The target is a DUF2283 domain-containing protein from Streptomyces. Its binding site spans strands and neighbouring loops, where hydrophobic side chains lie among acidic ones, and the binder is a 117-residue nanobody.

Target sequence: MTPERYELVFADGAEGEEDVVIVSRTEYTGAGGHPVYVDPSGIVRAEISDQGEVRILASGAGQVPARVLRARALS

Starting nanobody: EVQLVESGGGLVQPGGSLTLSCAASGFTFSRYSFAWYRQAPGKKRELVAYIYRRGIRFYMKSVKGRFTISRDNAKNSVYLQMNSLRAEDTAVYYCAAIDASDYEYYWGQGTLVTVSS

Here is the predicted structure of the unmutated complex.
Amino acid sequence: MTPERYELVFADGAEGEEDVVIVSRTEYTGAGGHPVYVDPSGIVRAEISDQGEVRILASGAGQVPARVLRARALS
Amino acid sequence: EVQLVESGGGLVQPGGSLTLSCAASGFTFSRYSFAWYRQAPGKKRELVAYIYRRGIRFYMKSVKGRFTISRDNAKNSVYLQMNSLRAEDTAVYYCAAIDASDYEYYWGQGTLVTVSS
């Protein structure tokens, strides 16, 4: 069962405050073979396994990648 | 109904500063993310800065270090501090509110920023 959405709790660094975002499944698959999820902004992009393991995908956006602390399937 | 009203745009010389404001109403402010987008003539609207619900911020590469997005939940307002302005920053700037649960964007009418000597 592949969830359509996840709630991610993320931080912007070692001592940053936590923030929360909902990410939705895209049609794309990451290098690890699992679906790619994105938030509405497109800034938080993640490959999420069927076990809920999250890998933040780096991009040329020019910002420090988010660090995901927890993920919860929503559907 | 979600309403966003931008203000603070104007004419400024290169190297100058402006502060844009976005007053929000018609929704529970703290439940939304906000962004500033801009659109120069003949170009696509582009993300400038994004602020998540609890304050984590993201910036496009060309403005990082010069622009600061902020939010004041008590005043239902979002701000964009723009320093070291350049001619290429000339654009109409739009405030956006984003409901992450339905991916809906809500837009203001925009405020014009012109950077010219």
């Amino acid at each position: 069962m592949t969830p359509e959405r996840y709630e991610l709790v993320f931080a912007d660094g070692a001592e940053g405050e936590e923030d929360v975002v909902i990410v939705s499944r895209t049609e794309y698959t990451g290098a690890g073979g699992h679906p790619v999820y994105v938030d509405p902004s497109g800034i938080v992009r993640a490959e999420i396994s069927d076990q809920g393991e999250v890998r933040i995908l780096a991009s040329g956006a020019g910002q420090v990648p988010a660090r995901v602390l927890r993920a919860r399937a929503l559907s | 109904e979600v309403q966003l009203v931008e203000s603070g745009g104007g004419l400024v010389q290169p190297g100058g500063s402006l502060t844009l404001s976005c007053a929000a109403s018609g929704f529970t402010f703290s439940r939304y993310s906000f962004a500033w987008y801009r659109q120069a003539p003949g170009k696509k609207r582009e993300l400038v800065a994004y602020i998540y619900r609890r304050g984590i911020r993201f910036y496009m590469k060309s403005v990082k270090g010069r622009f600061t997005i902020s939010r004041d939940n008590a005043k239902n307002s979002v701000y964009l501090q723009m320093n070291s302005l350049r001619a290429e920053d000339t654009a109409v700037y739009y405030c956006a509110a984003i409901d992450a649960s339905d991916y809906e964007y809500y837009w203001g009418q925009g405020t014009l920023v012109t950077v010219s000597s």

Numbering is sequential along each chain and follows no antibody scheme. All structures and binding outcomes here are computational predictions, not measurements.

In the starting design, which is the initial lead, CDR2 hydrogen-bonds through its backbone to target D19 and sets side chains against target F10, V21 and I43. CDR3 gathers around target P40.

After Y52K+R54G, the binder is predicted to hold the target far more loosely than the current lead does. In CDR2, Y52 rests on target F10, D19 and V21 and hydrogen-bonds to D39 and S41, while binder R54 lies against target D19. The variant has no reliable pose. Lysine may cover this surface poorly and glycine may loosen the loop, but their effects cannot be separated.

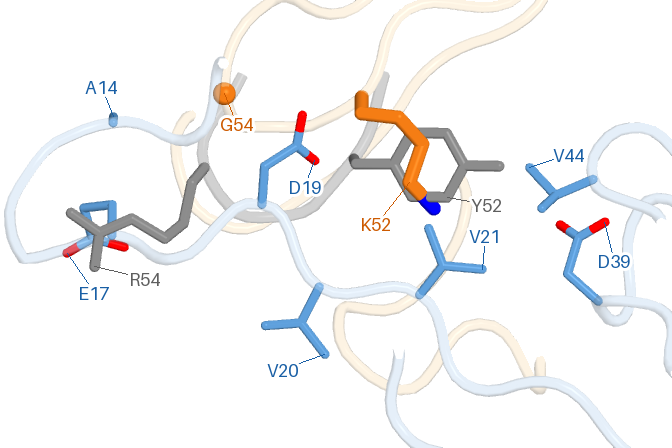
Y52K+R54G near target D19, V21 and D39, with old side chains gray, new ones orange and target residues blue. Here and below, any dashes link polar atoms that lie close in one sampled model; the text follows the consensus of the predictions, so the two can differ.

Per the model, Y52L alone probably lowers affinity greatly. Leucine remains hydrophobic but lacks the hydroxyl that reaches target D39 and S41. Leaving those polar groups without a partner may explain the loss, although the new geometry is uncertain.

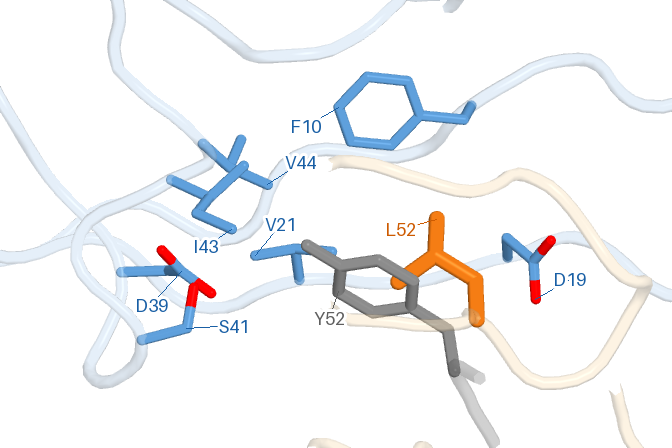
Y52L beside target F10, V21, D39 and S41.

The computation for I56R+Y103Q gives much weaker binding. I56 in CDR2 lies against target F10, A11, D12 and D19, while Y103 in CDR3 covers target P40 and hydrogen-bonds to the backbone of I22, S24 and V38. Both become flexible polar residues, plausibly at a cost in packing, but neither can be placed with confidence.

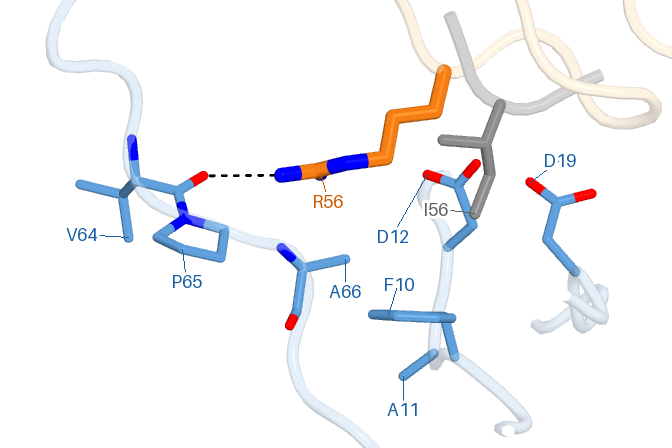
I56R beside target F10, A11, D12 and D19.

Y52L+I56L+Y103P is predicted to be a strongly affinity-reducing combination. Proline removes the hydrogen-bonding ring of binder Y103 and constrains CDR3, and no dependable complex emerges. Since Y52L is already damaging alone, the design says little about the other two changes.

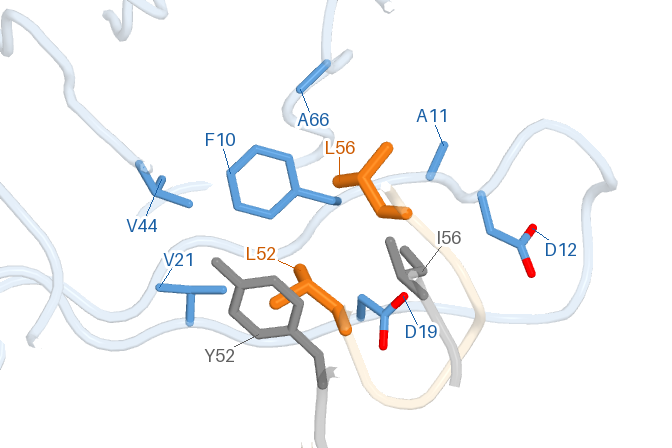
I56L+Y52L near target F10, D12, D19 and V21.

With Y52L+I56L+S101W, the binder is expected to grip more loosely than the current lead. S101 in CDR3 meets target R5 through its backbone, a bond tryptophan could keep while adding surface. The loss is milder than with Y52L alone, which suggests some compensation, but the pose is too uncertain to show its source.

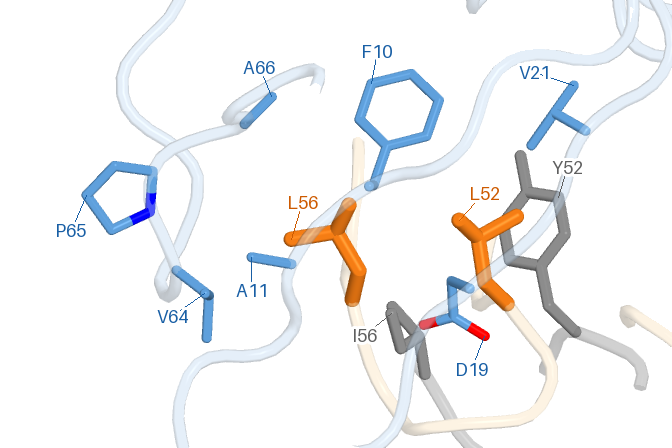
I56L+Y52L with target F10, A11, D19 and V21.

The model indicates that Y52L+I56L+Y103E probably cuts affinity sharply. Glutamate replaces the ring lying on target D39 and P40 and could bring like charges together. That remains an inference, since the variant has no trustworthy pose and also carries Y52L.

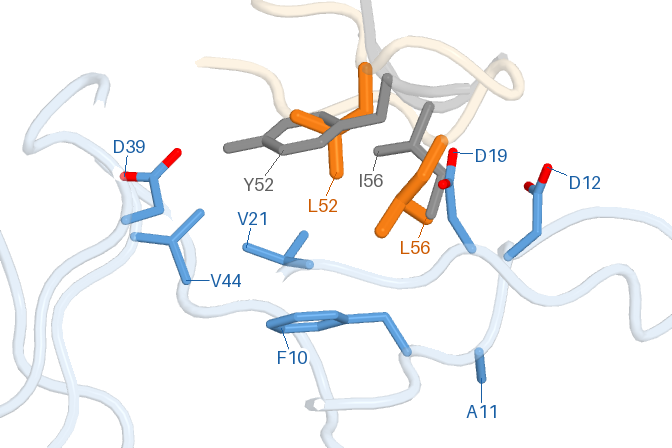
I56L+Y52L beside target F10, D19, V21 and D39.

Weaker binding is computed for S33H. This CDR1 serine makes no lasting contact with the target, and the histidine variant cannot be positioned reliably, so the contacts do not explain the result.

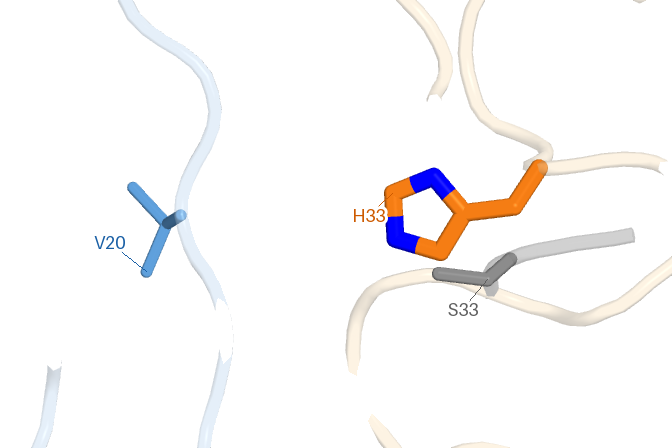
S33H near target V20.

A100D is a predicted affinity-enhancing change and becomes the current lead. The CDR3 alanine only grazes target I22 and P40, whereas aspartate lies against V21, I22 and P40 and hydrogen-bonds to the I22 backbone. A short carboxylate suits an available backbone amide on a strand, which may explain why an acid helps at an already acidic site. Binder F58 also gains contact with target P65.

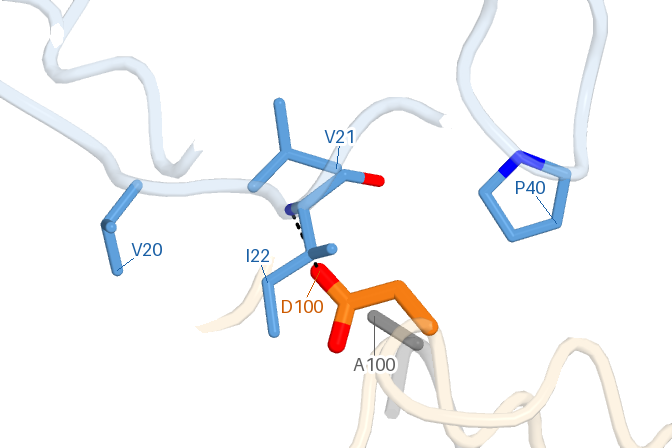
A100D beside target V21, I22 and P40.

After Y52L is added to the A100D lead, the modelled hold on the target is far looser. Binder Y52 again gives up its ring and its bonds to target D39 and S41, and no clear pose results. The added CDR3 contact apparently cannot make up for this.

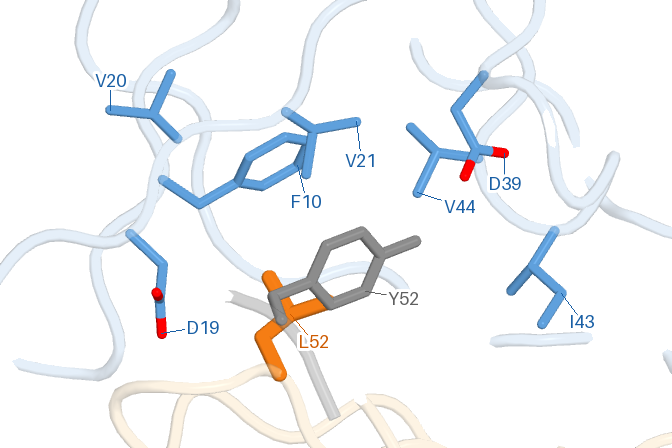
Y52L among target F10, D19, V21 and D39.

According to the model, R53I+I56G probably lowers affinity severely. Both CDR2 residues bond to target D19 through their backbone, and I56 also covers target F10. The variant's placement is unresolved, but it loses a positive charge near acidic residues and a packing side chain, either of which could unsettle the loop.

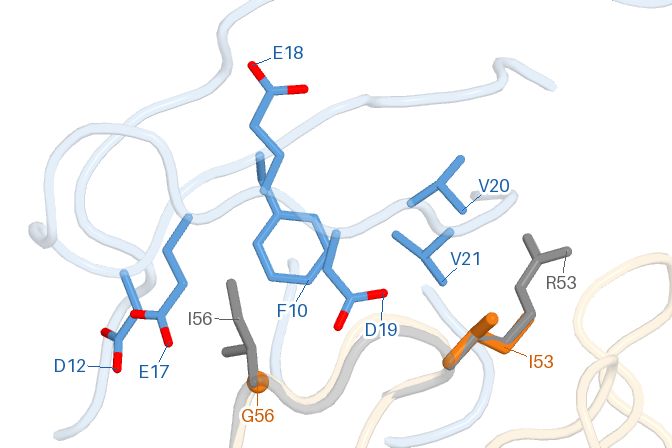
I56G+R53I laid onto the earlier design's pose, near target F10, E17, E18 and D19.

For S33L+Y103P, the computed binding is much weaker. Binder S33 has no stable contact to lose, whereas Y103 rests on target S24, D39 and P40 and bonds to the nearby backbone. Proline is a plausible cause, but crowding by leucine cannot be excluded without a credible pose.

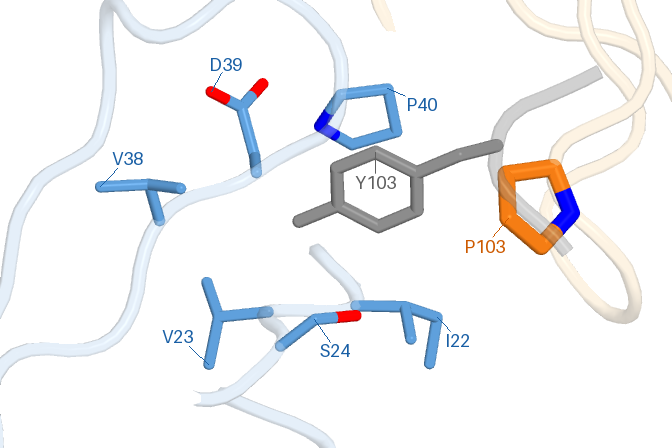
Y103P beside target S24, V38, D39 and P40.

D100F is, in prediction, a strongly affinity-reducing change. Phenylalanine cannot accept the hydrogen bond from the target I22 backbone and may be too large for the space beside V21 and P40. Although its placement is uncertain, the comparison with alanine and aspartate suggests that this position favors a short polar side chain.

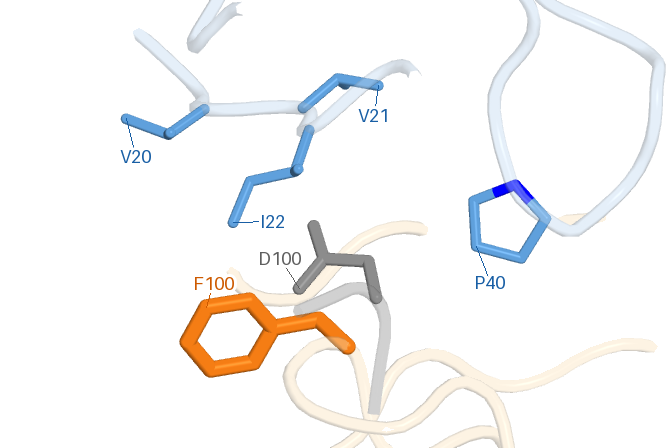
D100F beside target V21, I22 and P40.

After R31S+I56V+S101W, the binder is predicted to hold on more tightly, and all three changes join A100D in the current lead. W101 keeps the backbone bond to target R5 and adds packing against R5, I22 and L74. Binder V56 retains target F10, D12 and D19 while exchanging A11 for E17, and position 31 in CDR1 has no steady contact before or after. Binder F58 loses target P65, and Y103 trades a bond to the target S24 backbone for one to D39. The broad tryptophan ring is an appealing explanation, but no design isolates it.

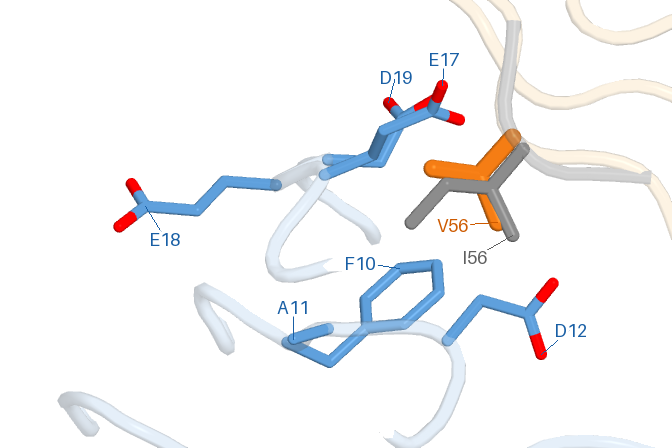
I56V near target F10, D12, E17 and D19.

Y52L+Y103P+Y105F is modelled as a heavily affinity-reducing combination. L52 keeps only target D19 and V21, and P103 merely brushes target P40. In CDR3, F105 loses the tyrosine's bond to the P40 backbone and lies on target S41 and I43. The binder shifts, forming backbone bonds to target G62 and V64 while its I98 leaves P40. Those new bonds seem a poor exchange for the contacts of three tyrosines.

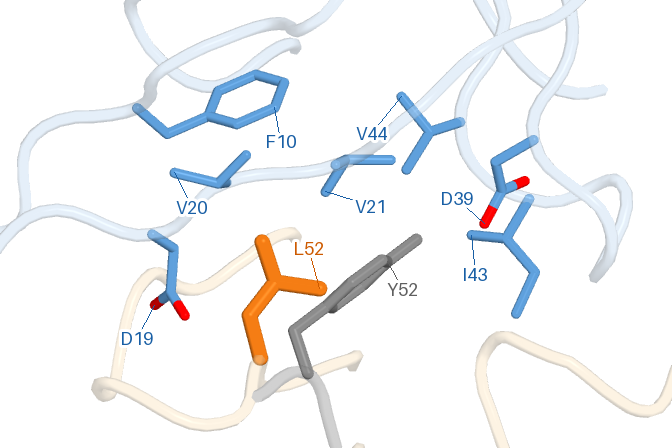
Y52L with target F10, D19, V21 and D39.

Per the model, S33H+Y52L probably boosts affinity, and the pair is carried into the current lead. H33 now touches target V21, and L52 covers target F10, D19 and V21. Binder Y50 gains a hydrogen bond to target D39 and packing against D39 and V44, apparently taking over part of the role of Y52. Meanwhile, binder R53 loses its bond to target D19, and W101 loses its packing on target R5 and L74. Each change is unfavorable alone in earlier leads, so the smaller leucine may make room for histidine, which in turn fills the gap. The intervening changes could also contribute.

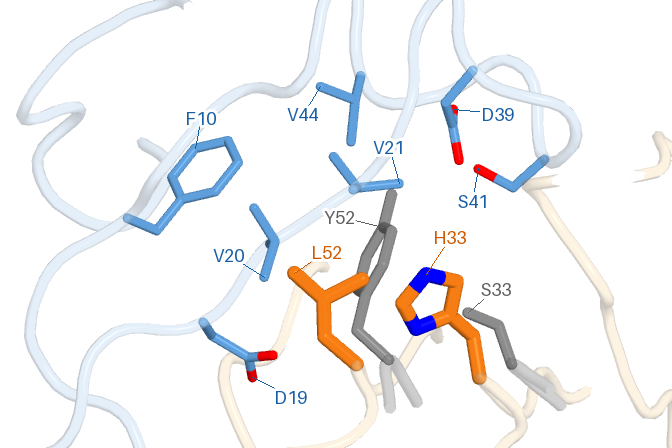
Y52L+S33H near target F10, D19, V21 and D39.

The calculation for H33F+Y50T+F58V gives far weaker binding. F33 still touches target V21, but in CDR2, T50 keeps only target I43, losing S41, V44 and the bond to D39. Binder V58 retains target I43 and Q63 but no longer reaches F10, V44 or P65. Binder D100 also loses target V21, while R53 regains its bond to target D19 and binder K64 meets target V64. The shorter side chains probably leave the hydrophobic patch underfilled, though no change is tested alone.

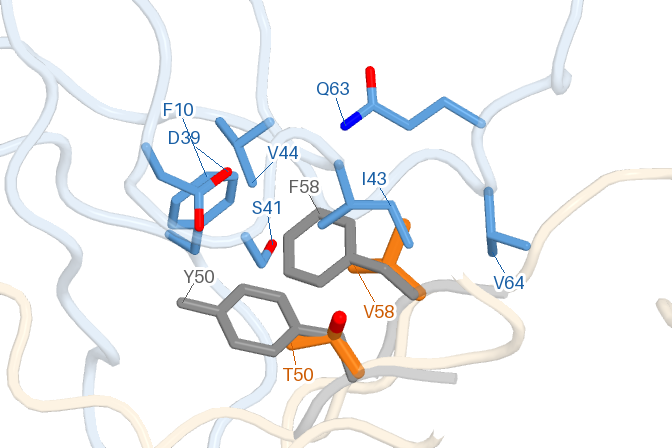
F58V+Y50T beside target F10, D39, I43 and V44.

The best design overall carries R31S+S33H+Y52L+I56V+A100D+S101W. It is predicted to bind far better than the starting nanobody, with moderate confidence in the modelled interface.

Final nanobody: EVQLVESGGGLVQPGGSLTLSCAASGFTFSSYHFAWYRQAPGKKRELVAYILRRGVRFYMKSVKGRFTISRDNAKNSVYLQMNSLRAEDTAVYYCAAIDDWDYEYYWGQGTLVTVSS

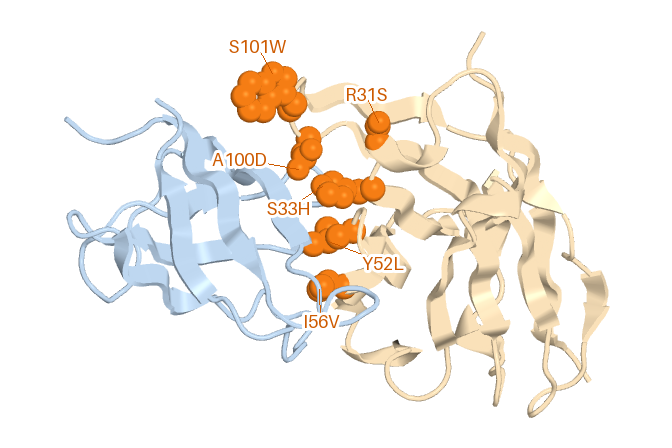
The whole final complex, with the target pale blue, the binder pale orange and side chains that differ from the start as orange spheres.

The predictions favor a binder whose CDR2 backbone at positions 54 to 56 hydrogen-bonds to target D19, with a branched hydrophobic residue at 56 against target F10. They favor aromatic Y50 and F58 over target I43 and V44, and a tyrosine hydroxyl for target D39, supplied by Y52 or, when H33 accompanies L52, by Y50. In CDR3, they favor aspartate at 100 for the target I22 backbone, accommodate tryptophan at 101 against I22, and keep I98, Y103 and Y105 around target P40. They disfavor a bulky ring at 100 and either L52 or H33 without the other. On the weaker evidence of combined changes, they also disfavor replacing Y103, putting glycine into CDR2 at 54 or 56, and shrinking the rings at 50 and 58.